# A nanobody against a TonB family protein

Target, a TonB family protein from Gemmatimonadaceae: MLRDGTALPPARLANAADLAEGTVPRMLNVEPPFRYPTELYARKVQGDVTLRLHVDSTGRVRPESTSVIASSGYAALDSAAVRGAAALRFAPAVRDGRPVGRSIRFPVLFRHPTAPPLPTDTSLKRF

Starting nanobody: DVQLQASGGGSVQAGGSLRLSCVASQNIRRFFSVGWYRQVPGSQRERVALIRFGRIKYAGSVEGRFTISRDNAKNSIYLQMNNLKPEDSAVYYCRAESYDEYWGQGTQVTVSS

Backbone model:
Amino acid sequence: MLRDGTALPPARLANAADLAEGTVPRMLNVEPPFRYPTELYARKVQGDVTLRLHVDSTGRVRPESTSVIASSGYAALDSAAVRGAAALRFAPAVRDGRPVGRSIRFPVLFRHPTAPPLPTDTSLKRF
Amino acid sequence: DVQLQASGGGSVQAGGSLRLSCVASQNIRRFFSVGWYRQVPGSQRERVALIRFGRIKYAGSVEGRFTISRDNAKNSIYLQMNNLKPEDSAVYYCRAESYDEYWGQGTQVTVSS
Repeated sequence: MLRDGTALPPARLANAADLAEGTVPRMLNVEPPFRYPTELYARKVQGDVTLRLHVDSTGRVRPESTSVIASSGYAALDSAAVRGAAALRFAPAVRDGRPVGRSIRFPVLFRHPTAPPLPTDTSLKRF
Repeated sequence: DVQLQASGGGSVQAGGSLRLSCVASQNIRRFFSVGWYRQVPGSQRERVALIRFGRIKYAGSVEGRFTISRDNAKNSIYLQMNNLKPEDSAVYYCRAESYDEYWGQGTQVTVSS
């Protein structure tokens, strides 16, 4: 079943100079490792989760440091994002010629291919 | 490094208008969330308006009076504030989010009755 959450491309998350020079982490996964929860997929529930990740000097995510800093409003989407983040692999950030750890904000988007696009919303009452 | 420069604050009478601007030192298309927050001394910073994943949201207290927009060519984010009320008085901060979050230094808005 090819129903996955998506990550934004690096150009939408960091500037081109930092990516080219390797001063920020760069995601290496060919397929984002985020499984869309089956029940929510069947009901076309969409959302996005923003995680805080610590990408260590080996390009791995430290699971104990992963947190949800902006919830989708659905616990199952948030949990799927956290679980999938452990399988992320990065080229680590480099400083002074050495790989270093770095914390980053990382959005995971759950979009259903046949659901209507989420509308522009003019209300923030549910902040 | 990303720099956000907020400007456009000032003093106005109730019912007046102001337009806030926030200029980024980098292409704002790289940010998945941009927006405006405000803070009154002694209170927590509160969200006012966001453009997040291309969708616009407002706090209920400003809905219909404030309009957020952005101009990618000018790397700028705007907040048009109409029908201002004394309770809108605050320091307004722009914010942008990508791998990191970035804040402008703020611009004071003072609305007198």

The site combines a hydrophobic surface, including target Leu8, Leu13, Val24 and Pro107, with charged residues such as Asp48, Arg102 and Arg105. All three binder CDR loops reach it. Numbering is sequential along each chain, with no antibody scheme.

Nothing here is measured: every structure and outcome is a model's prediction. Each step starts from the parent sequence, the best design so far.

## CDR2 and the neighbouring loops

Step 1 changes binder phenylalanine 53 to alanine and serine 98 to glycine. For this variant, binding probably deteriorates sharply. Phe53 packs against target Leu8, Asp48, Pro107 and Leu109, while Ser98 hydrogen-bonds to the backbone of target Leu13. Both side chains are cut back and no reliable pose emerges, so either could be responsible.

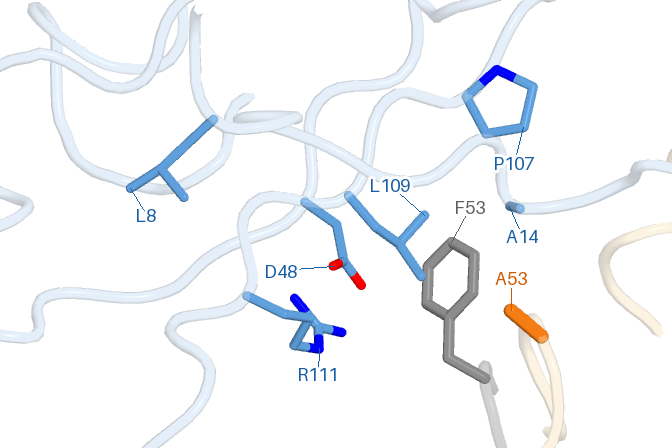
Phenylalanine 53 to alanine near target Leu8, Asp48, Pro107 and Leu109, with the old side chain gray, the new one orange and target residues blue. Each close-up shows one of several predicted models, with close polar atoms joined by dashes; the discussion ignores those that don't recur across predictions.

Step 2 changes binder phenylalanine 53 to isoleucine. The likely effect is much weaker binding, and the model cannot place the binder. Hydrophobicity alone seems insufficient: isoleucine branches next to the backbone, which may suit this spot poorly.

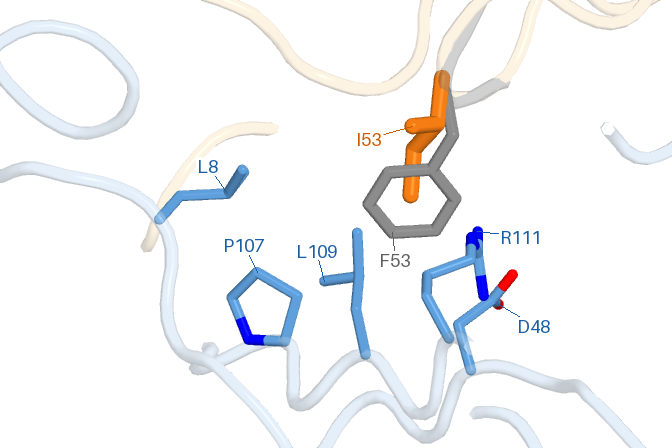
Phenylalanine 53 to isoleucine, overlaid on the parent pose, near target Leu8, Pro107 and Leu109.

Step 3 changes binder arginine 29 to glutamate. Predicted binding after this substitution: improved, tentatively. Arg29 makes a backbone hydrogen bond to target Arg12, whereas Glu29 only grazes that residue. The contacts do not explain the gain, though reversing a positive charge near an arginine may help. Glu29 joins the parent sequence.

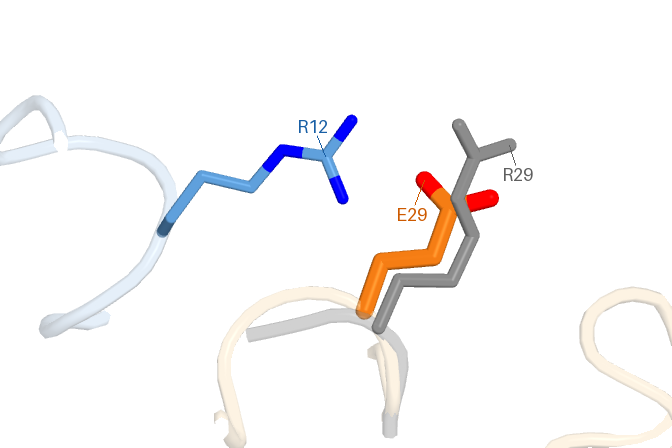
Arginine 29 to glutamate beside target Arg12.

Step 4 changes binder phenylalanine 53 to serine and arginine 55 to glutamine. In this model, the pair appears to leave the binder far worse at binding, with no dependable pose. Arg55 rests on target Leu118, close to the like charge of Arg111. Any relief from neutralising it may be outweighed by lost packing at 53, but the effects are not separated.

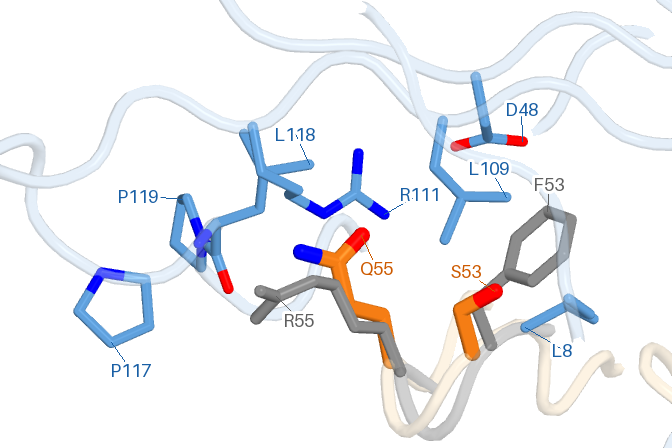
Phenylalanine 53 to serine and arginine 55 to glutamine, overlaid on the parent pose, near target Leu109, Arg111 and Leu118.

## Position 99 in CDR3

Step 5 changes binder tyrosine 99 to histidine. With histidine, predicted binding weakens greatly. Tyr99 packs against target Leu13, Ala14, Val24, Pro25 and Ile104, and hydrogen-bonds to the backbones of Leu13, Pro25 and Arg105. His99 keeps only Val24, Ile104 and the Arg105 bond, suggesting that the smaller ring underfills the site. CDR1 also loses packing, although binder Arg30 gains a salt bridge to target Asp18.

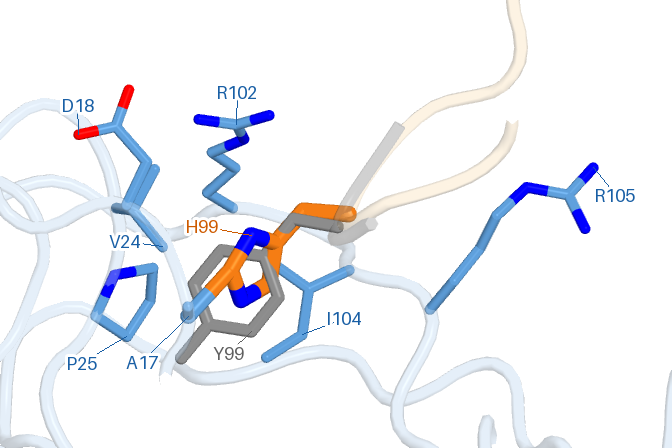
Tyrosine 99 to histidine near target Val24, Pro25, Ile104 and Arg105.

Step 6 changes binder tyrosine 99 to leucine. Honestly, this mutant looks like a long step backward in the prediction, and its pose is unresolved. Leucine is hydrophobic but lacks the ring and the hydroxyl that presumably reaches target Pro25.

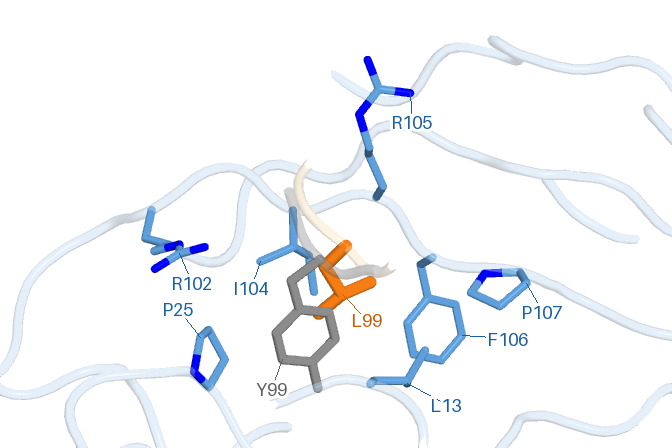
Tyrosine 99 to leucine, overlaid on the parent pose, near target Leu13, Pro25 and Ile104.

Step 7 changes binder tyrosine 99 to arginine. For this variant, modelled binding deteriorates severely, and no convincing complex forms. Arginine has the length, but its charge probably suits neither the nonpolar lining nor nearby target Arg105.

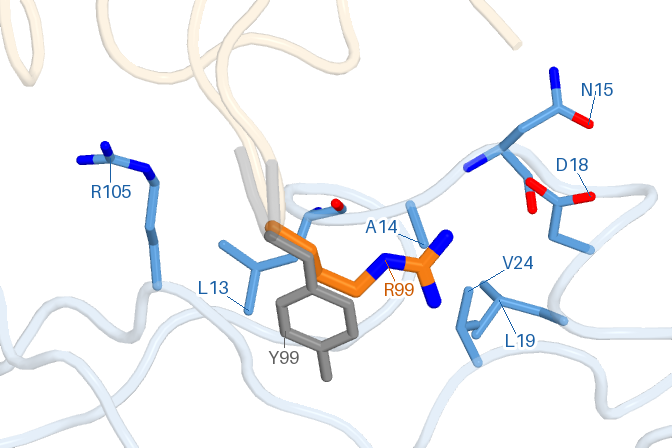
Tyrosine 99 to arginine, overlaid on the parent pose, near target Leu13, Val24 and Arg105.

## The loops around target Leu8 and Leu13

Step 8 changes binder phenylalanine 32 to tyrosine. The likely effect is that binding gets much weaker. Phe32 sits in CDR1 against target Leu8, Leu13, Thr50 and Pro107, and Tyr32 keeps all but Thr50. That modest change hardly explains the drop; the hydroxyl may be costly to bury.

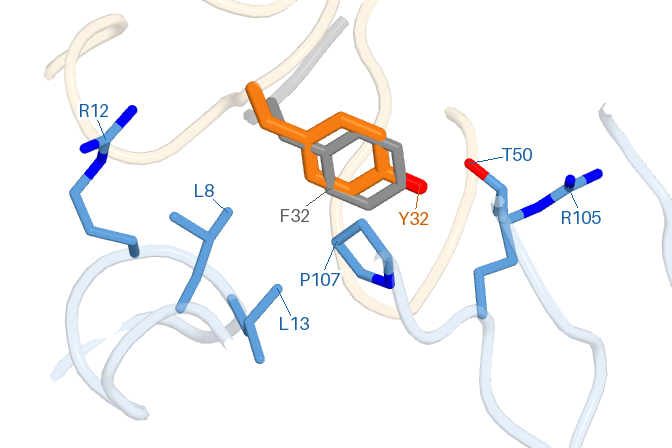
Phenylalanine 32 to tyrosine among target Leu8, Leu13, Thr50 and Pro107.

Step 9 changes binder phenylalanine 32 to leucine and glutamate 101 to aspartate. Predicted binding after the pair: greatly reduced, with no trustworthy pose. Leucine offers less packing surface, and aspartate may fall short of the salt bridge Glu101 makes with target Arg105. Either could matter.

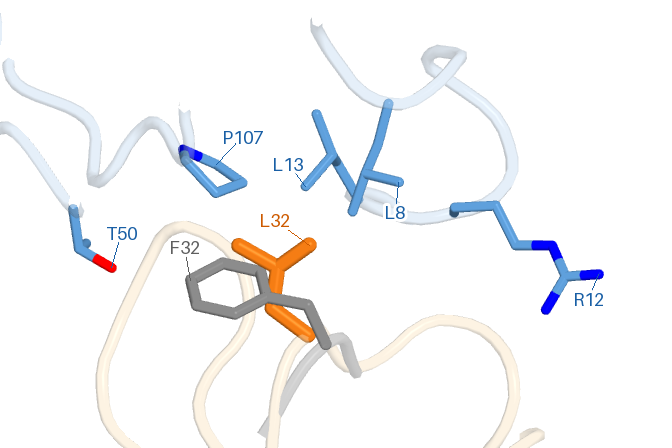
Phenylalanine 32 to leucine, overlaid on the parent pose, near target Leu8, Leu13 and Pro107.

Step 10 changes binder alanine 59 to aspartate and serine 98 to glutamine. In this model, the binder appears far worse at binding and finds no settled position. Ala59 has no lasting target contact, so suspicion falls on the larger residue at 98, beside target Leu13, though neither substitution is isolated.

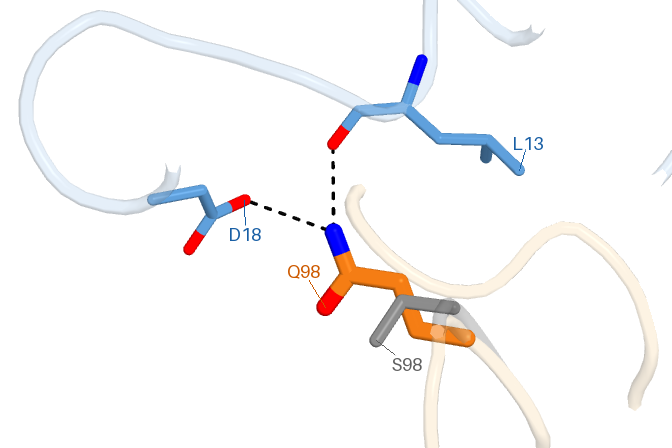
Serine 98 to glutamine near target Leu13 and Asp18.

Step 11 changes binder serine 98 to aspartate. With this substitution, computed binding weakens drastically and the pose becomes uncertain. Serine's hydroxyl can donate a hydrogen bond to the target Leu13 backbone. A carboxylate cannot, and it probably sits badly against a leucine.

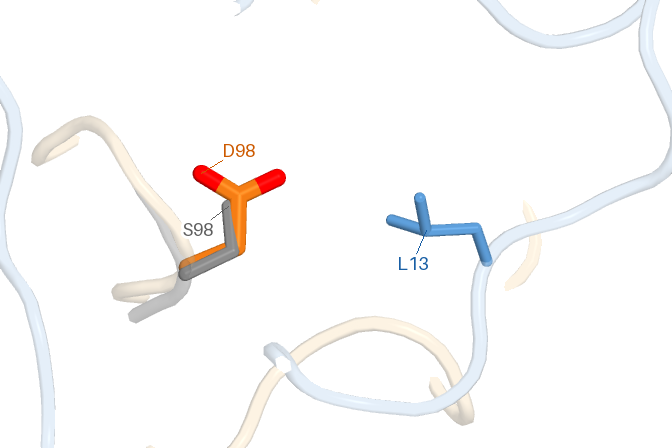
Serine 98 to aspartate beside target Leu13.

Step 12 changes binder phenylalanine 53 to alanine, this time alone. Honestly, the mutant looks like a major setback in the model, again without a reliable pose. This substitution suffices without Gly98, presumably because a methyl group cannot cover target Leu8 and Leu109.

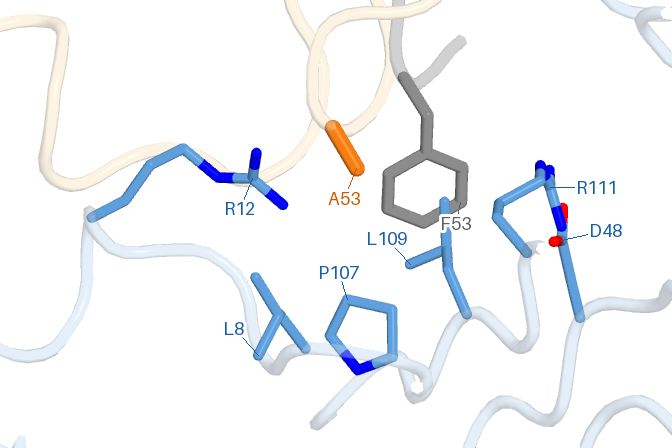
Phenylalanine 53 to alanine near target Leu8, Asp48, Pro107 and Leu109.

Step 13 changes binder phenylalanine 31 to tryptophan and serine 98 to leucine. For this variant, binding probably deteriorates steeply, and docking is inconclusive. Phe31 only brushes target Arg12, while leucine at 98 gives up the hydroxyl and adds bulk beside target Leu13. The blame cannot be divided.

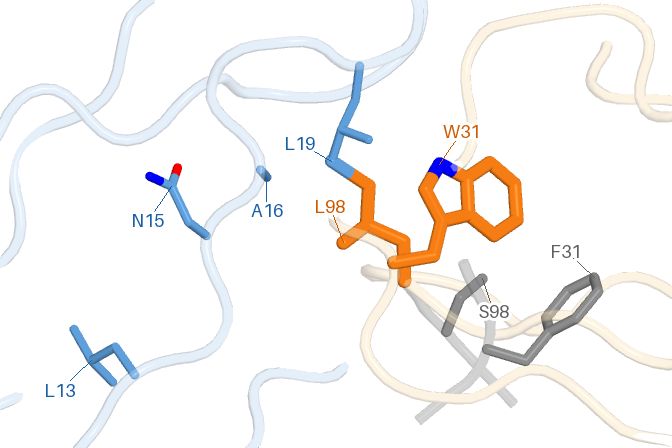
Serine 98 to leucine and phenylalanine 31 to tryptophan near target Leu13, Asn15, Ala16 and Leu19.

Step 14 changes binder valine 34 to methionine and phenylalanine 53 to leucine. The likely effect is that binding gets stronger. Neither residue at 34 makes steady target contact. Leu53 keeps target Leu8, Asp48 and Leu109 but loses Pro107, and binder Phe32 gains packing on target Arg105. Leucine branches further out than isoleucine and may fit better, while Met34 might act within the nanobody. Neither can take sole credit, and both enter the parent sequence.

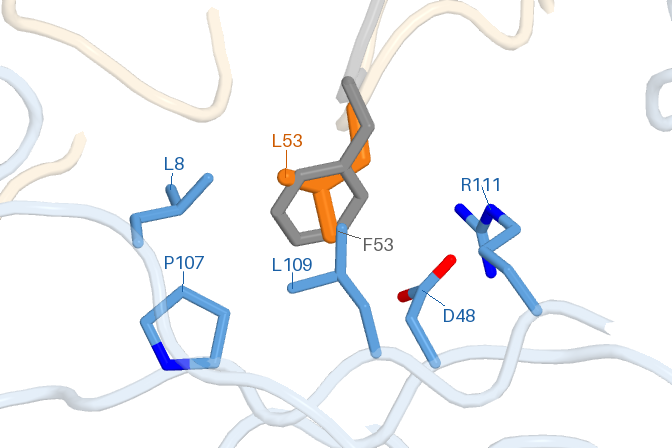
Phenylalanine 53 to leucine near target Leu8, Asp48, Pro107 and Leu109.

Step 15 changes binder phenylalanine 32 to histidine and aspartate 100 to asparagine. Modelled binding after the pair: much reduced. The pose shifts, and His32 gives up the phenylalanine's packing to merely skim target Leu109. Asn100 trades a salt bridge with target Arg102 for contacts with Arg26 and Met27. Either the polar ring or the lost charge could drive the move.

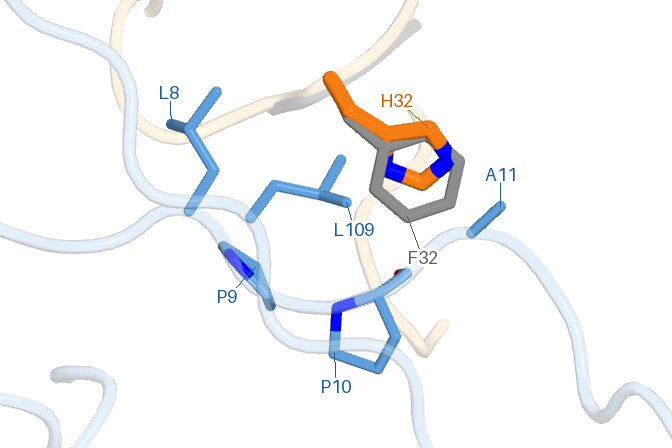
Phenylalanine 32 to histidine, with the old binder overlaid on the new pose, near target Leu8, Pro10 and Leu109.

Step 16 changes binder serine 98 to tyrosine. In this model, it appears to leave the binder much worse at binding, with no credible placement. Tyrosine has a hydroxyl, but probably holds it too far out to replace serine's bond to target Leu13.

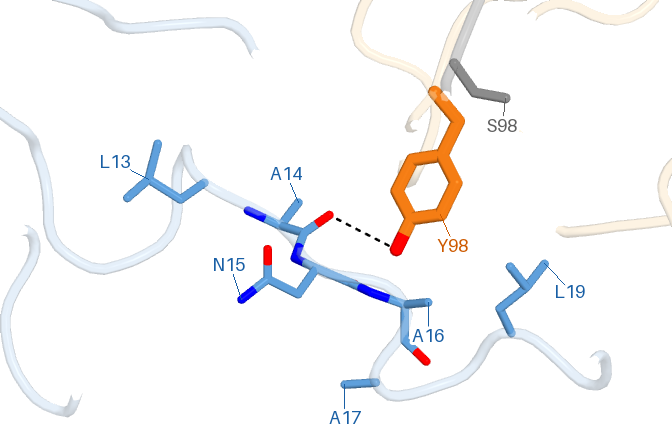
Serine 98 to tyrosine near target Leu13, Ala14 and Asn15.

Step 17 changes binder phenylalanine 32 to valine. With valine, expected binding weakens sharply and the complex is poorly defined. So short a side chain seems unable to span target Leu8, Leu13, Thr50, Arg105 and Pro107 as the ring does.

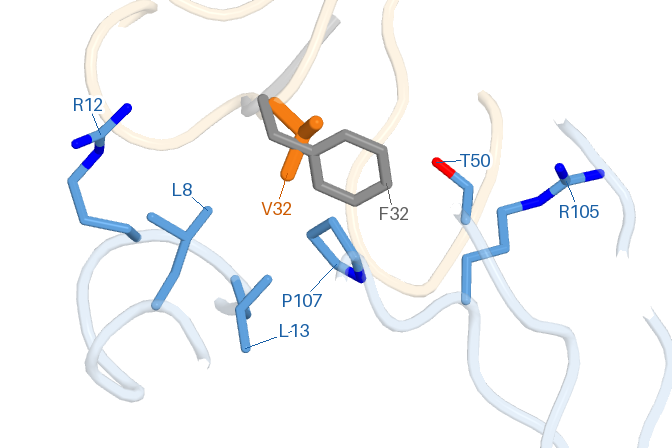
Phenylalanine 32 to valine, overlaid on the parent pose, near target Leu8, Leu13, Thr50 and Pro107.

## CDR3 against target Arg105

Step 18 changes binder glutamate 97 to aspartate. Honestly, this mutant looks like a step backward in predicted binding. Both residues pack on target Arg105 and form a salt bridge with it, so the contacts give no explanation. The shorter chain may strain that pairing.

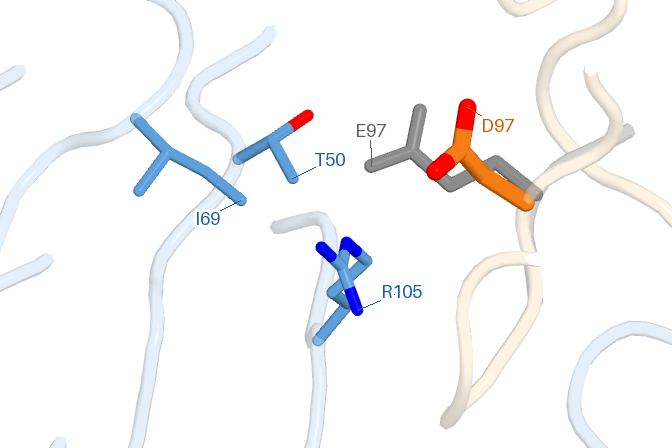
Glutamate 97 to aspartate near target Thr50, Ile69 and Arg105.

Step 19 changes binder tyrosine 99 to methionine and glutamate 101 to glutamine. For this variant, binding probably deteriorates heavily, and no firm pose is found. Methionine lacks the ring and hydroxyl, and glutamine cannot form the salt bridge to target Arg105. The earlier results at 99 suggest methionine could suffice, but it is not tested alone.

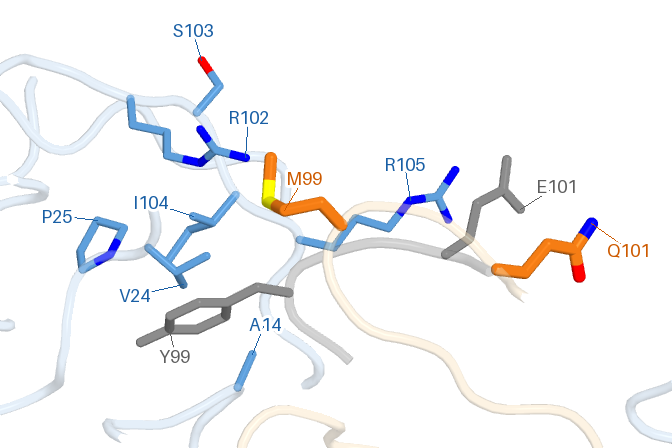
Tyrosine 99 to methionine and glutamate 101 to glutamine near target Val24, Pro25, Ile104 and Arg105.

## What the target favors

The best design carries Glu29, Met34 and Leu53, and is predicted to bind far better than the starting nanobody.

Its sequence: DVQLQASGGGSVQAGGSLRLSCVASQNIERFFSMGWYRQVPGSQRERVALIRLGRIKYAGSVEGRFTISRDNAKNSIYLQMNNLKPEDSAVYYCRAESYDEYWGQGTQVTVSS

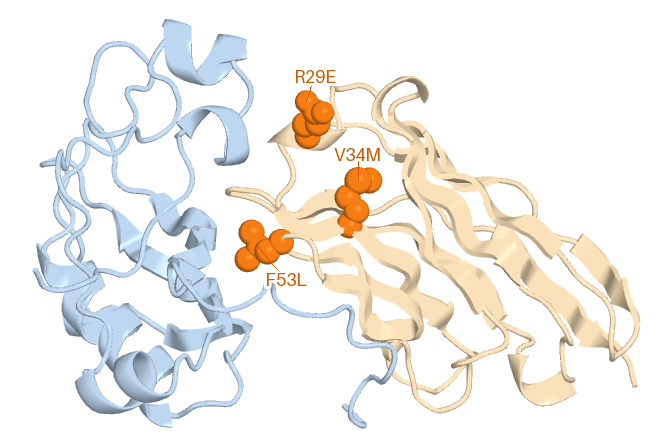
The whole final complex, target pale blue and binder pale orange, with side chains that differ from the start as orange spheres.

In the confidently modelled complex, binder Glu29 makes the backbone hydrogen bond to target Arg12, and CDR2 also reaches target Asp121 and Thr122.

The predictions favor three packing positions on the binder. Position 99 prefers tyrosine, which combines hydrophobic contact with hydrogen bonding; histidine, leucine and arginine all fare poorly. Position 32 prefers phenylalanine's nonpolar ring to tyrosine or valine. Position 53 takes phenylalanine or, alongside Met34, leucine, but not isoleucine or a small residue.

Around these, the predictions favor a small hydrogen-bond donor, serine, at 98 and glutamate over arginine at 29. They also favor acids facing target Arg105 and Arg102: glutamate rather than aspartate at 97 and, less certainly because they change only in pairs, Glu101 and Asp100. Avoid bulk or charge at 98, and avoid shrinking the rings at 32 and 99.